# Shaping an antibody against a mitomycin resistance protein

The target is a bacterial mitomycin resistance protein, and the binder is an antibody Fv.

Target sequence: MNPNKVKRNNIVKLTDLPNIGKAMEQDLLLLGINKPSDLTEKNPYELYEDLCQKTGIKHDLCVLDVFISITRFMDGGEPKFWWEFTEERKRHIDDLE

Starting binder: VH: QVQLVQSGAEVKKPGSSVKVSCKASGGSISSDGISWVRQAPGQGLEWMGWINNNRGLTNYAQKFQGRVIITADESSNTAYMELNSLKSEDTAVYYCAKPIPRRSKRYSLFRSGALGIWGQGTMVTVSS VL: DIVLTQTPLSLPVSLGDQASISCRSSQSLDNPKLVIVLHWYLQKPGQSPKLLIYKTSKRFSGVPDRFSGSGSGTDFTLKISRVEAEDLGVYFCSQTTVAMRGTFGAGTKLELK

Folding the sequences together gives this model.
């Protein structure tokens, strides 16, 4: 859903979450995330790694930014566009081993 | 330091099954997952599969799909490899091995699949 | 599956020699979607394999600096600048993907002349 349309009291299904359409919903289902409350206190970097390991491919890093947006939202943050997290993500991964 | 200790050698008849155990100490059996690799006498190494049980992730080599079952038990800190419908060509040393751990800060998106910690191996002999 | 071809299969040396072992993959490992990485192991007689080099060129903990790895695409090399007695055994190259799947080369036996 467009983050500007997201209302916290109206969150029932995965597609009610910010930045989640049908494609992202399928990725969440693949990870065993069946409802929004399953995201509470989840680590978005671990979700992204799990998705890549499970599908056998590296996904676009915007998928990680979407995971940051929804976990932050479910942990009490405001609904935001996924690209608002890109700089935060880049700081976390620029220290690659 | 994580250590992996495997169950003892086994002699099996064709058509039977074997279940090899691999107990971790100094760390979690599930952390970063665990792989099983075998080596027939005088031959090279052959990857069989990998599991990360607490993440719900399992991969098997196609050659073993349908015959191998890899499991882990968090409470005993032990992984298991079960190979069914044994044939003489399954005679090998079976190793459990763990990937080198991800750095503590999670600044790496992917852990290396390089196997840094190996069990001592378990000889399984399949003969009539 | 990615096939790794090692050459030579047997490498006789004298102590103090430089040694070089080749690993060629059946397809390029420069695959951004599969995230394929190359590693090297040493197996001494009667022992489990031990990791030497991971991610093409990174030495694992405790591995002497006489070991170096290099390569890209399909062609990879392990070099030993001065062979010592403790370096004798069978060397395996290996690859792993983002799915934690892997394969091994057939091995190269480093042995005294």
């Amino acid at each position: 859903m467009n983050p500007n349309k997201v209302k916290r009291n109206n969150i029932v299904k995965l597609t009610d979450l910010p930045n989640i359409g049908k494609a992202m919903e399928q990725d969440l289902l693949l990870l065993g995330i069946n409802k929004p409350s399953d995201l509470t206190e989840k680590n978005p970097y671990e979700l992204y790694e799990d998705l890549c390991q499970k599908t056998g491919i590296k996904h676009d890093l915007c998928v990680l930014d979407v995971f940051i947006s929804i976990t932050r939202f479910m942990d009490g943050g405001e609904p935001k566009f996924w690209w608002e997290f890109t700089e935060e993500r880049k700081r976390h991964i620029d220290d690659l081993e | 330091q994580v250590q992996l200790v495997q169950s003892g050698a086994e002699v099996k008849k064709p058509g039977s099954s074997v279940k090899v155990s691999c107990k971790a100490s100094g760390g979690s059996i599930s952390s970063d997952g665990i792989s099983w690799v075998r080596q027939a006498p005088g031959q090279g190494l052959e990857w069989m599969g990998w599991i990360n049980n607490n993440r719900g992730l399992t991969n098997y080599a196609q050659k073993f799909q349908g015959r191998v079952i890899i499991t882990a038990d968090e409470s005993s800190n032990t992984a298991y490899m079960e190979l069914n419908s044994l044939k003489s060509e399954d005679t090998a040393v079976y190793y459990c091995a763990k990937p080198i751990p991800r750095r503590s800060k999670r600044y790496s998106l992917f852990r290396s699949g390089a196997l840094g910690i190996w069990g001592q191996g378990t000889m399984v002999t399949v003969s009539s | 599956d990615i096939v790794l071809t090692q050459t030579p299969l047997s490498l006789p040396v004298s102590l103090g020699d430089q040694a070089s072992i080749s690993c060629r993959s059946s397809q390029s490992l420069d695959n951004p979607k599969l995230v394929i990485v190359l590693h090297w192991y040493l197996q001494k007689p009667g022992q489990s394999p031990k990791l030497l080099i991971y991610k093409t060129s990174k030495r694992f903990s405790g591995v002497p600096d006489r070991f170096s790895g290099s390569g890209s695409g399909t062609d990879f090399t392990l070099k030993i600048s001065r062979v010592e007695a403790e370096d004798l055994g069978v060397y395996f190259c290996s690859q792993t993907t983002v799915a934690m799947r892997g394969t091994f080369g057939a091995g190269t036996k480093l042995e005294l002349k």

The site on the target spans a helical stretch from Y45 to K54, the G56–K58 loop, nearby leucines and the C-terminal residues I93, L96 and E97. Numbering runs sequentially along each chain, rather than by an antibody scheme.

All structures here are predicted, and every outcome is computed from them rather than measured. Each mutant is compared with the reference, the best design so far, beginning with the starting binder.

## CDR-H3 and its neighbours

If we introduce heavy-chain W50D/L57S/L109P and light-chain A99H, should we expect improvement?

Result: No, expect a decline. Heavy-chain S57 trades packing on target Q53 and K54 for hydrogen bonds, while P109 still touches target Y48 and I93. Light-chain H99 gains packing, but heavy-chain R55 loses its salt bridge to target E46. These exchanges single out no culprit.

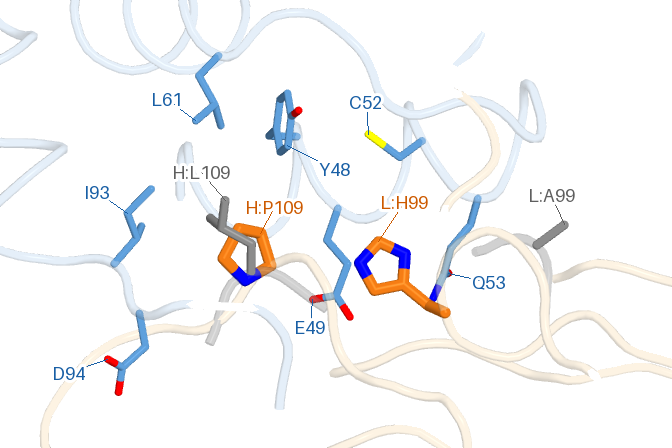
Heavy-chain L109P and light-chain A99H near target Y48, E49, Q53 and I93, with old side chains gray, new ones orange and target residues blue. Only one of the repeated predictions is pictured each time, with dashes for its possible hydrogen bonds; the text counts only contacts that most of the models share.

With heavy-chain R103H/F110W/R111H and light-chain K33F, would the complex be more or less stable?

Result: Predicted to be far less stable, with no reliable pose. In the reference, heavy-chain R111 forms a salt bridge with target E49, and F110 lies against target Y48, C52 and K58. Histidine is shorter than arginine and mostly neutral, so losing that bridge may contribute.

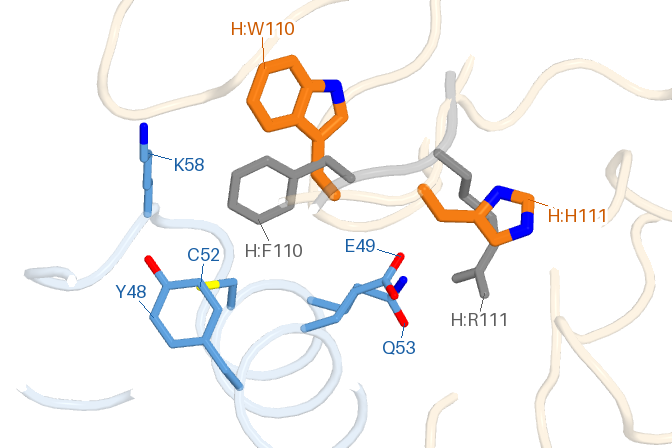
Heavy-chain F110W/R111H near target Y48, E49, C52 and K58.

What happens to binding in the light-chain K58Y/V98Q mutant?

Result: It is predicted to drop. Light-chain V98 rests on target C52, G56 and I57. Glutamine hydrogen-bonds to the G56 backbone but gives up I57, possibly a poor trade on a nonpolar patch. Light-chain Y58 finds no lasting contact.

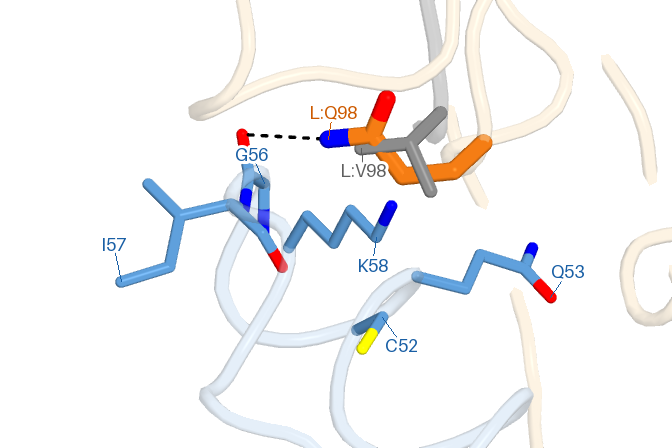
Light-chain V98Q near target C52, G56 and I57.

Should we expect heavy-chain R102V/L109H/F110Y and light-chain L34K to improve the binder?

Result: No, expect a steep decline, with no dependable placement. Valine cannot replace heavy-chain R102's salt bridge to target E49. Heavy-chain L109 and F110, which both cover target Y48, also become more polar. Any of these could hurt.

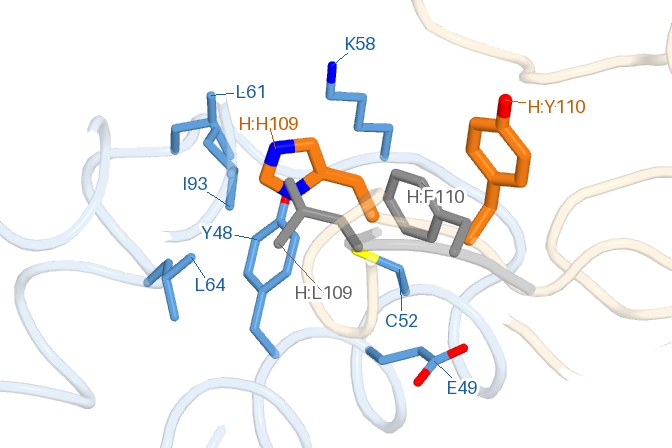
Heavy-chain L109H/F110Y, laid onto the reference pose, near target Y48, E49, C52 and I93.

## The surface from target D50 to K58

Would heavy-chain L57Y and light-chain V98I make the complex more or less stable?

Result: More stable, by prediction, and this becomes the reference. Heavy-chain Y57 keeps the packing on target Q53 and K54 and adds a hydrogen bond to Q53, as does heavy-chain N52. Light-chain I98 retains valine's contacts and reaches target K58. Both mutations extend an existing fit, which may outweigh heavy-chain R55 losing its bridge to target E46.

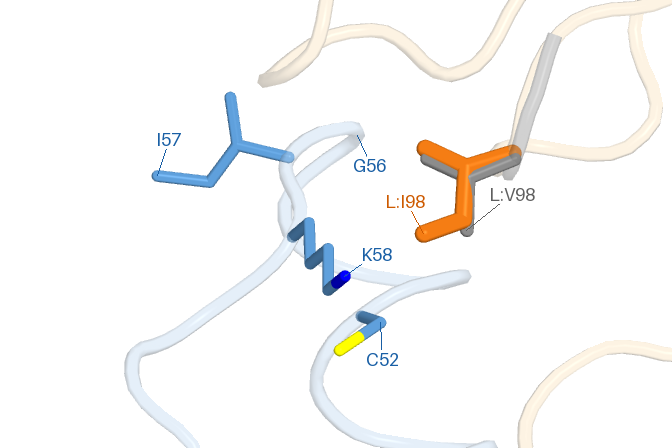
Light-chain V98I near target C52, G56, I57 and K58.

How does binding respond to light-chain K33R/I98R?

Result: It likely falls sharply, and no pose is trustworthy. Light-chain K33 binds target K58 backbone to backbone, which arginine could in principle preserve. I98R is the likelier problem, putting a positive charge on a nonpolar patch beside that same lysine.

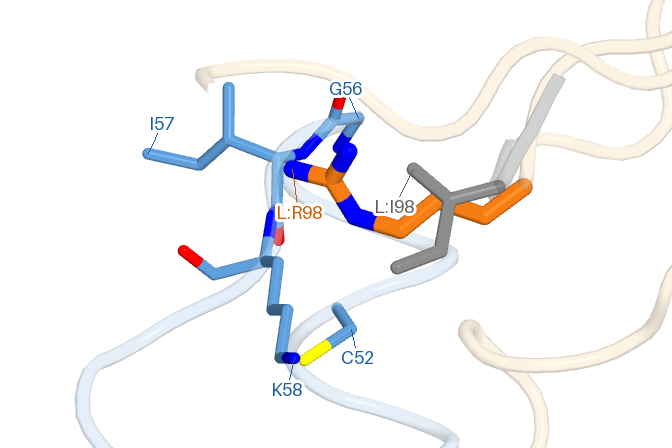
Light-chain I98R, laid onto the reference pose, near target C52, G56, I57 and K58.

If we introduce heavy-chain R55L/R103N and light-chain A99P, should the binder improve?

Result: No, expect a decline. Heavy-chain L55 still touches target D50 but cannot form arginine's salt bridge, and light-chain P99 settles on target G56. The pose shifts, breaking hydrogen bonds from heavy-chain N52 and Y57 to target Q53, and from light-chain K33 to target K58. Which mutation drives the shift is unclear.

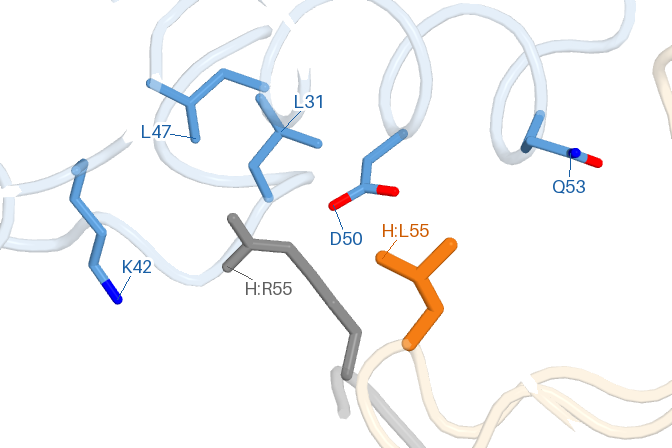
Heavy-chain R55L near target L31, D50 and Q53.

Is the complex more or less stable with heavy-chain N52G/Y57R/R106H/F110W?

Result: Predicted to be less stable. On the heavy chain, G52 loses the hydrogen bonds to target D50 and Q53, H106 loses a salt bridge to target D94, and R57 brings a like charge near target K54. W110 keeps phenylalanine's partners, so the polar changes look more suspect.

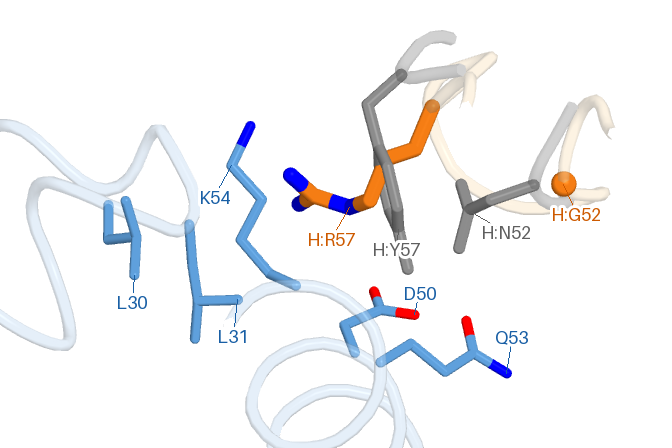
Heavy-chain N52G/Y57R near target D50, Q53 and K54.

What happens to binding with heavy-chain S108D/F110L and light-chain I98K?

Result: It likely drops steeply, leaving no credible pose. Heavy-chain F110 and light-chain I98 both cover target C52 and K58 in the reference. Removing the ring from one and charging the other plausibly disrupts this shared patch.

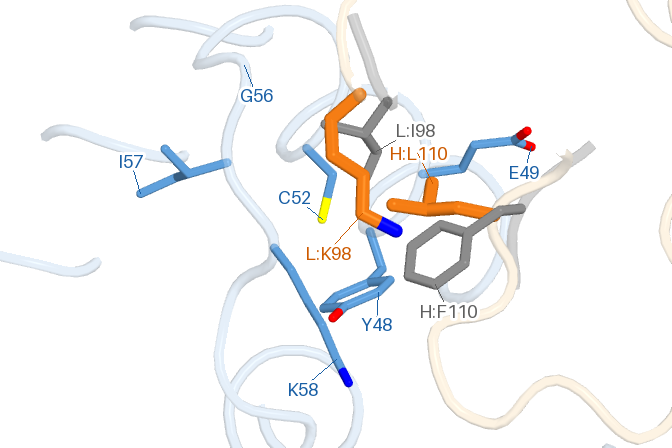
Heavy-chain F110L and light-chain I98K near target Y48, C52, I57 and K58.

Should we expect improvement from heavy-chain N52V/Y57F/R111E and light-chain I98L?

Result: No, expect a large decline, with the pose unresolved. Heavy-chain V52 and F57 lack the polar groups that bond to target Q53, and R111E puts an acid where arginine pairs with target E49. Repulsion is a plausible cause, so light-chain I98L cannot be judged separately.

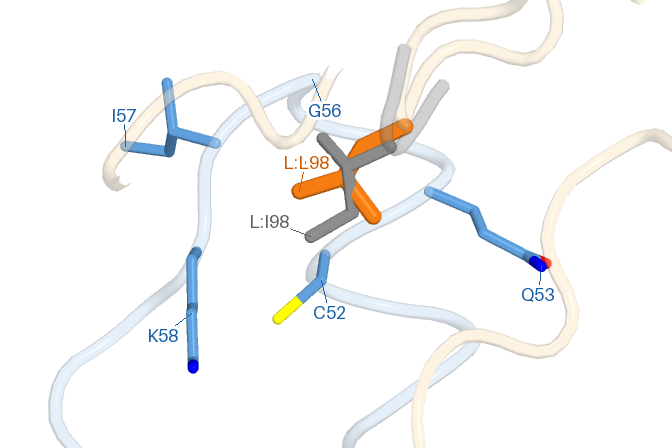
Light-chain I98L near target C52, G56, I57 and K58.

## The rim and the contacts it surrounds

Would heavy-chain Y57K/Y107K and light-chain L34N leave the complex more or less stable?

Result: Far less stable in the prediction, which finds no convincing pose. Heavy-chain K57 replaces a ring lying on target K54 with a potentially repulsive charge. Heavy-chain Y107, which touches target Y45, H92 and I93, also loses its ring, while light-chain L34 has little contact to lose.

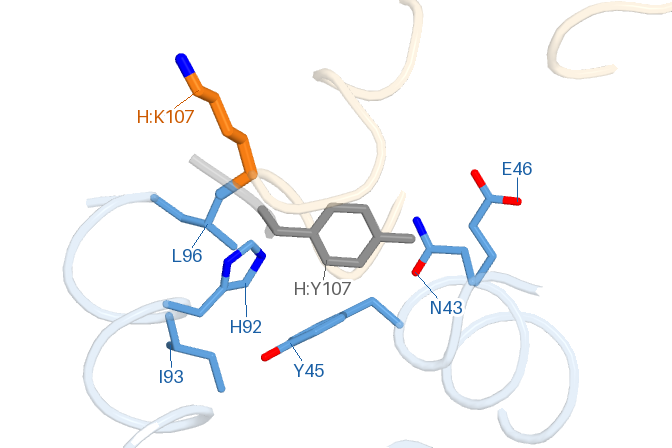
Heavy-chain Y107K near target Y45, H92, I93 and L96.

What happens to binding in the heavy-chain N53S/R55L and light-chain N31D mutant?

Result: It likely goes up, making this the reference. Heavy-chain L55 trades the salt bridge to target D50 for packing on both D50 and the nonpolar L31. Heavy-chain W50 now rests on target Q53, though Y57 loses its hydrogen bond there. The other mutated residues make no lasting contact. R55L also appears in an earlier, lower-ranked mutant, so its value may depend on its companions.

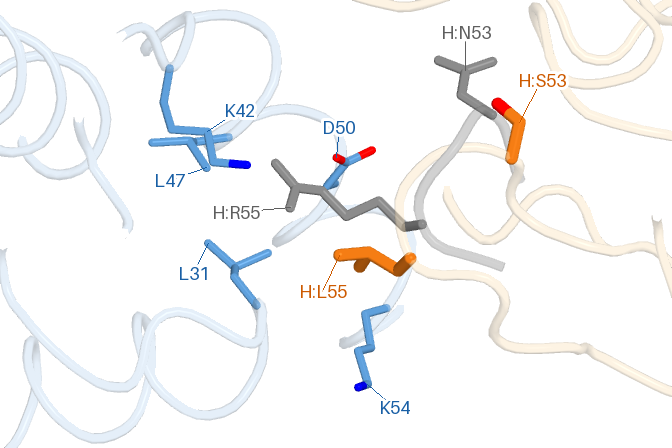
Heavy-chain R55L/N53S near target L31, D50 and K54.

If we introduce heavy-chain W50S/R103L/S108F, should we expect a better binder?

Result: No, expect a decline. Heavy-chain positions 103 and 108 make at most glancing contact before or after. The clearest loss is W50's packing on target Q53, which serine is probably too small to supply.

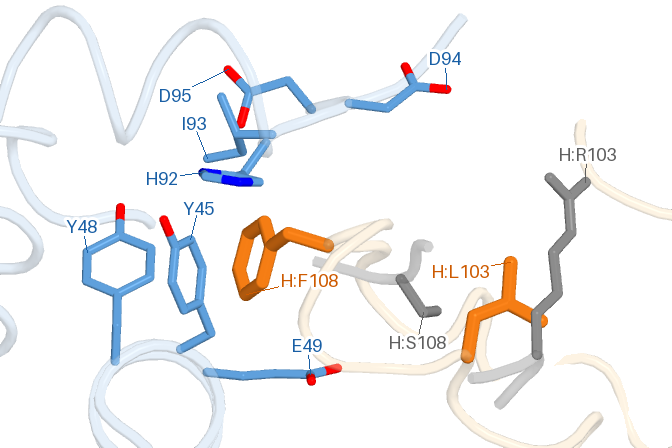
Heavy-chain S108F/R103L near target Y48, E49, I93 and D94.

With heavy-chain Y107N and light-chain D30L, would the complex be more or less stable?

Result: Predicted to be much less stable, without a reliable pose. In the reference, heavy-chain Y107 only grazes target D95 and L96, and light-chain D30 has no persistent contact. The contacts do not explain this drop.

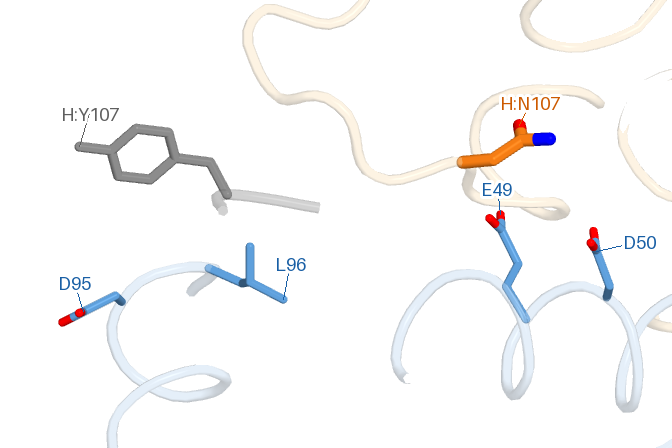
Heavy-chain Y107N, laid onto the reference pose, near target E49, D50, D95 and L96.

How does binding change with heavy-chain G56D/Y107N/G116D and light-chain G102S?

Result: It likely rises sharply, and this becomes the reference. The mutated residues hardly meet the target: heavy-chain D56 brushes target K54, and N107 brushes target L96. Elsewhere, heavy-chain W50 switches to hydrogen bonding with target Q53, L55 bonds through its backbone to target K54, and R102 bonds to the target E46 backbone. Heavy-chain N52 and N54 lose their bonds to target D50.

Replacing flexible glycines may reshape or steady the loops, though no mutation is isolated. Y107N evidently does not dictate a decline.

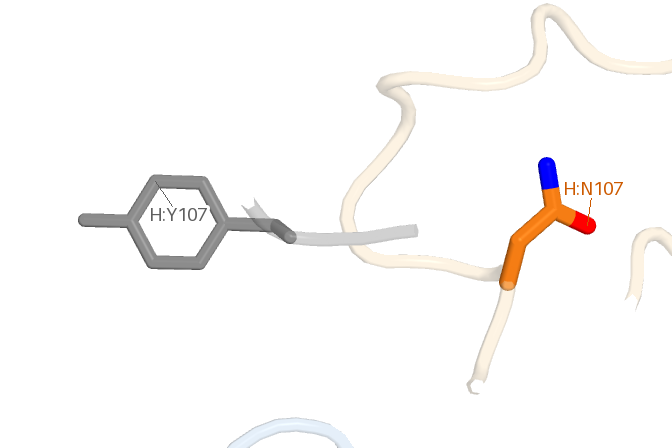
Heavy-chain Y107N, with the old binder laid onto the new pose and no target residue close enough to draw.

Should we expect heavy-chain L109M/F110D and light-chain L34W to improve the binder?

Result: No, expect a large decline. Heavy-chain D110 abandons phenylalanine's seat on target Y48, E49, C52 and K58, and M109 moves from target Y48 to Y45, E46 and E49. Light-chain W34 gains packing on target K58 and H59, but the pose shifts, and heavy-chain R102 and R103 lose their links to target E46. An acid probably suits this partly nonpolar, partly acidic seat poorly.

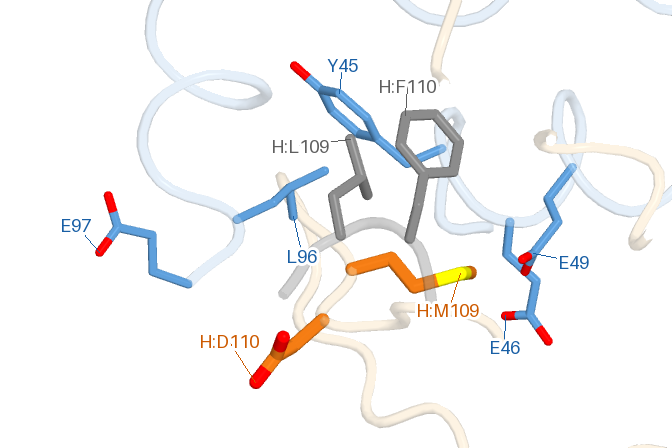
Heavy-chain L109M/F110D, with the old binder laid onto the new pose, near target Y45, E46, E49, L96 and E97.

## What this target wants

The best design carries heavy-chain N53S/R55L/G56D/L57Y/Y107N/G116D and light-chain N31D/V98I/G102S. It is predicted to bind far better than the start, with a confidently modelled interface.

Final binder: VH: QVQLVQSGAEVKKPGSSVKVSCKASGGSISSDGISWVRQAPGQGLEWMGWINSNLDYTNYAQKFQGRVIITADESSNTAYMELNSLKSEDTAVYYCAKPIPRRSKRNSLFRSGALDIWGQGTMVTVSS VL: DIVLTQTPLSLPVSLGDQASISCRSSQSLDDPKLVIVLHWYLQKPGQSPKLLIYKTSKRFSGVPDRFSGSGSGTDFTLKISRVEAEDLGVYFCSQTTIAMRSTFGAGTKLELK

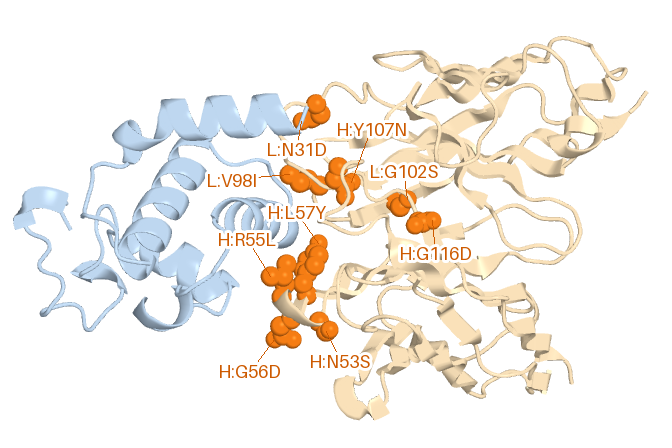
The whole final complex, with the target pale blue, the binder pale orange and side chains that differ from the start as orange spheres.

The predictions favor positive charge against the target's acidic helix: heavy-chain R102 pairs with target E49 and D50, R103 with E46, and R111 with E49.

Alongside, they favor nonpolar cover. Heavy-chain L109 and F110 sit on target Y48, while F110 and the branched light-chain I98 share target C52 and K58. Light-chain V35 and the K33 backbone also hold target K58.

Around target Q53 and K54, they favor rings and neutral hydrogen-bond partners, supplied by heavy-chain W50, N52 and Y57, with L55 packing on target D50.

They disfavor positive charge at heavy-chain 57, polar or charged side chains at light-chain 98, and replacing heavy-chain F110 or R111. Because the mutations come in groups, these preferences remain inferences, and loop positions that scarcely touch the target deserve attention too.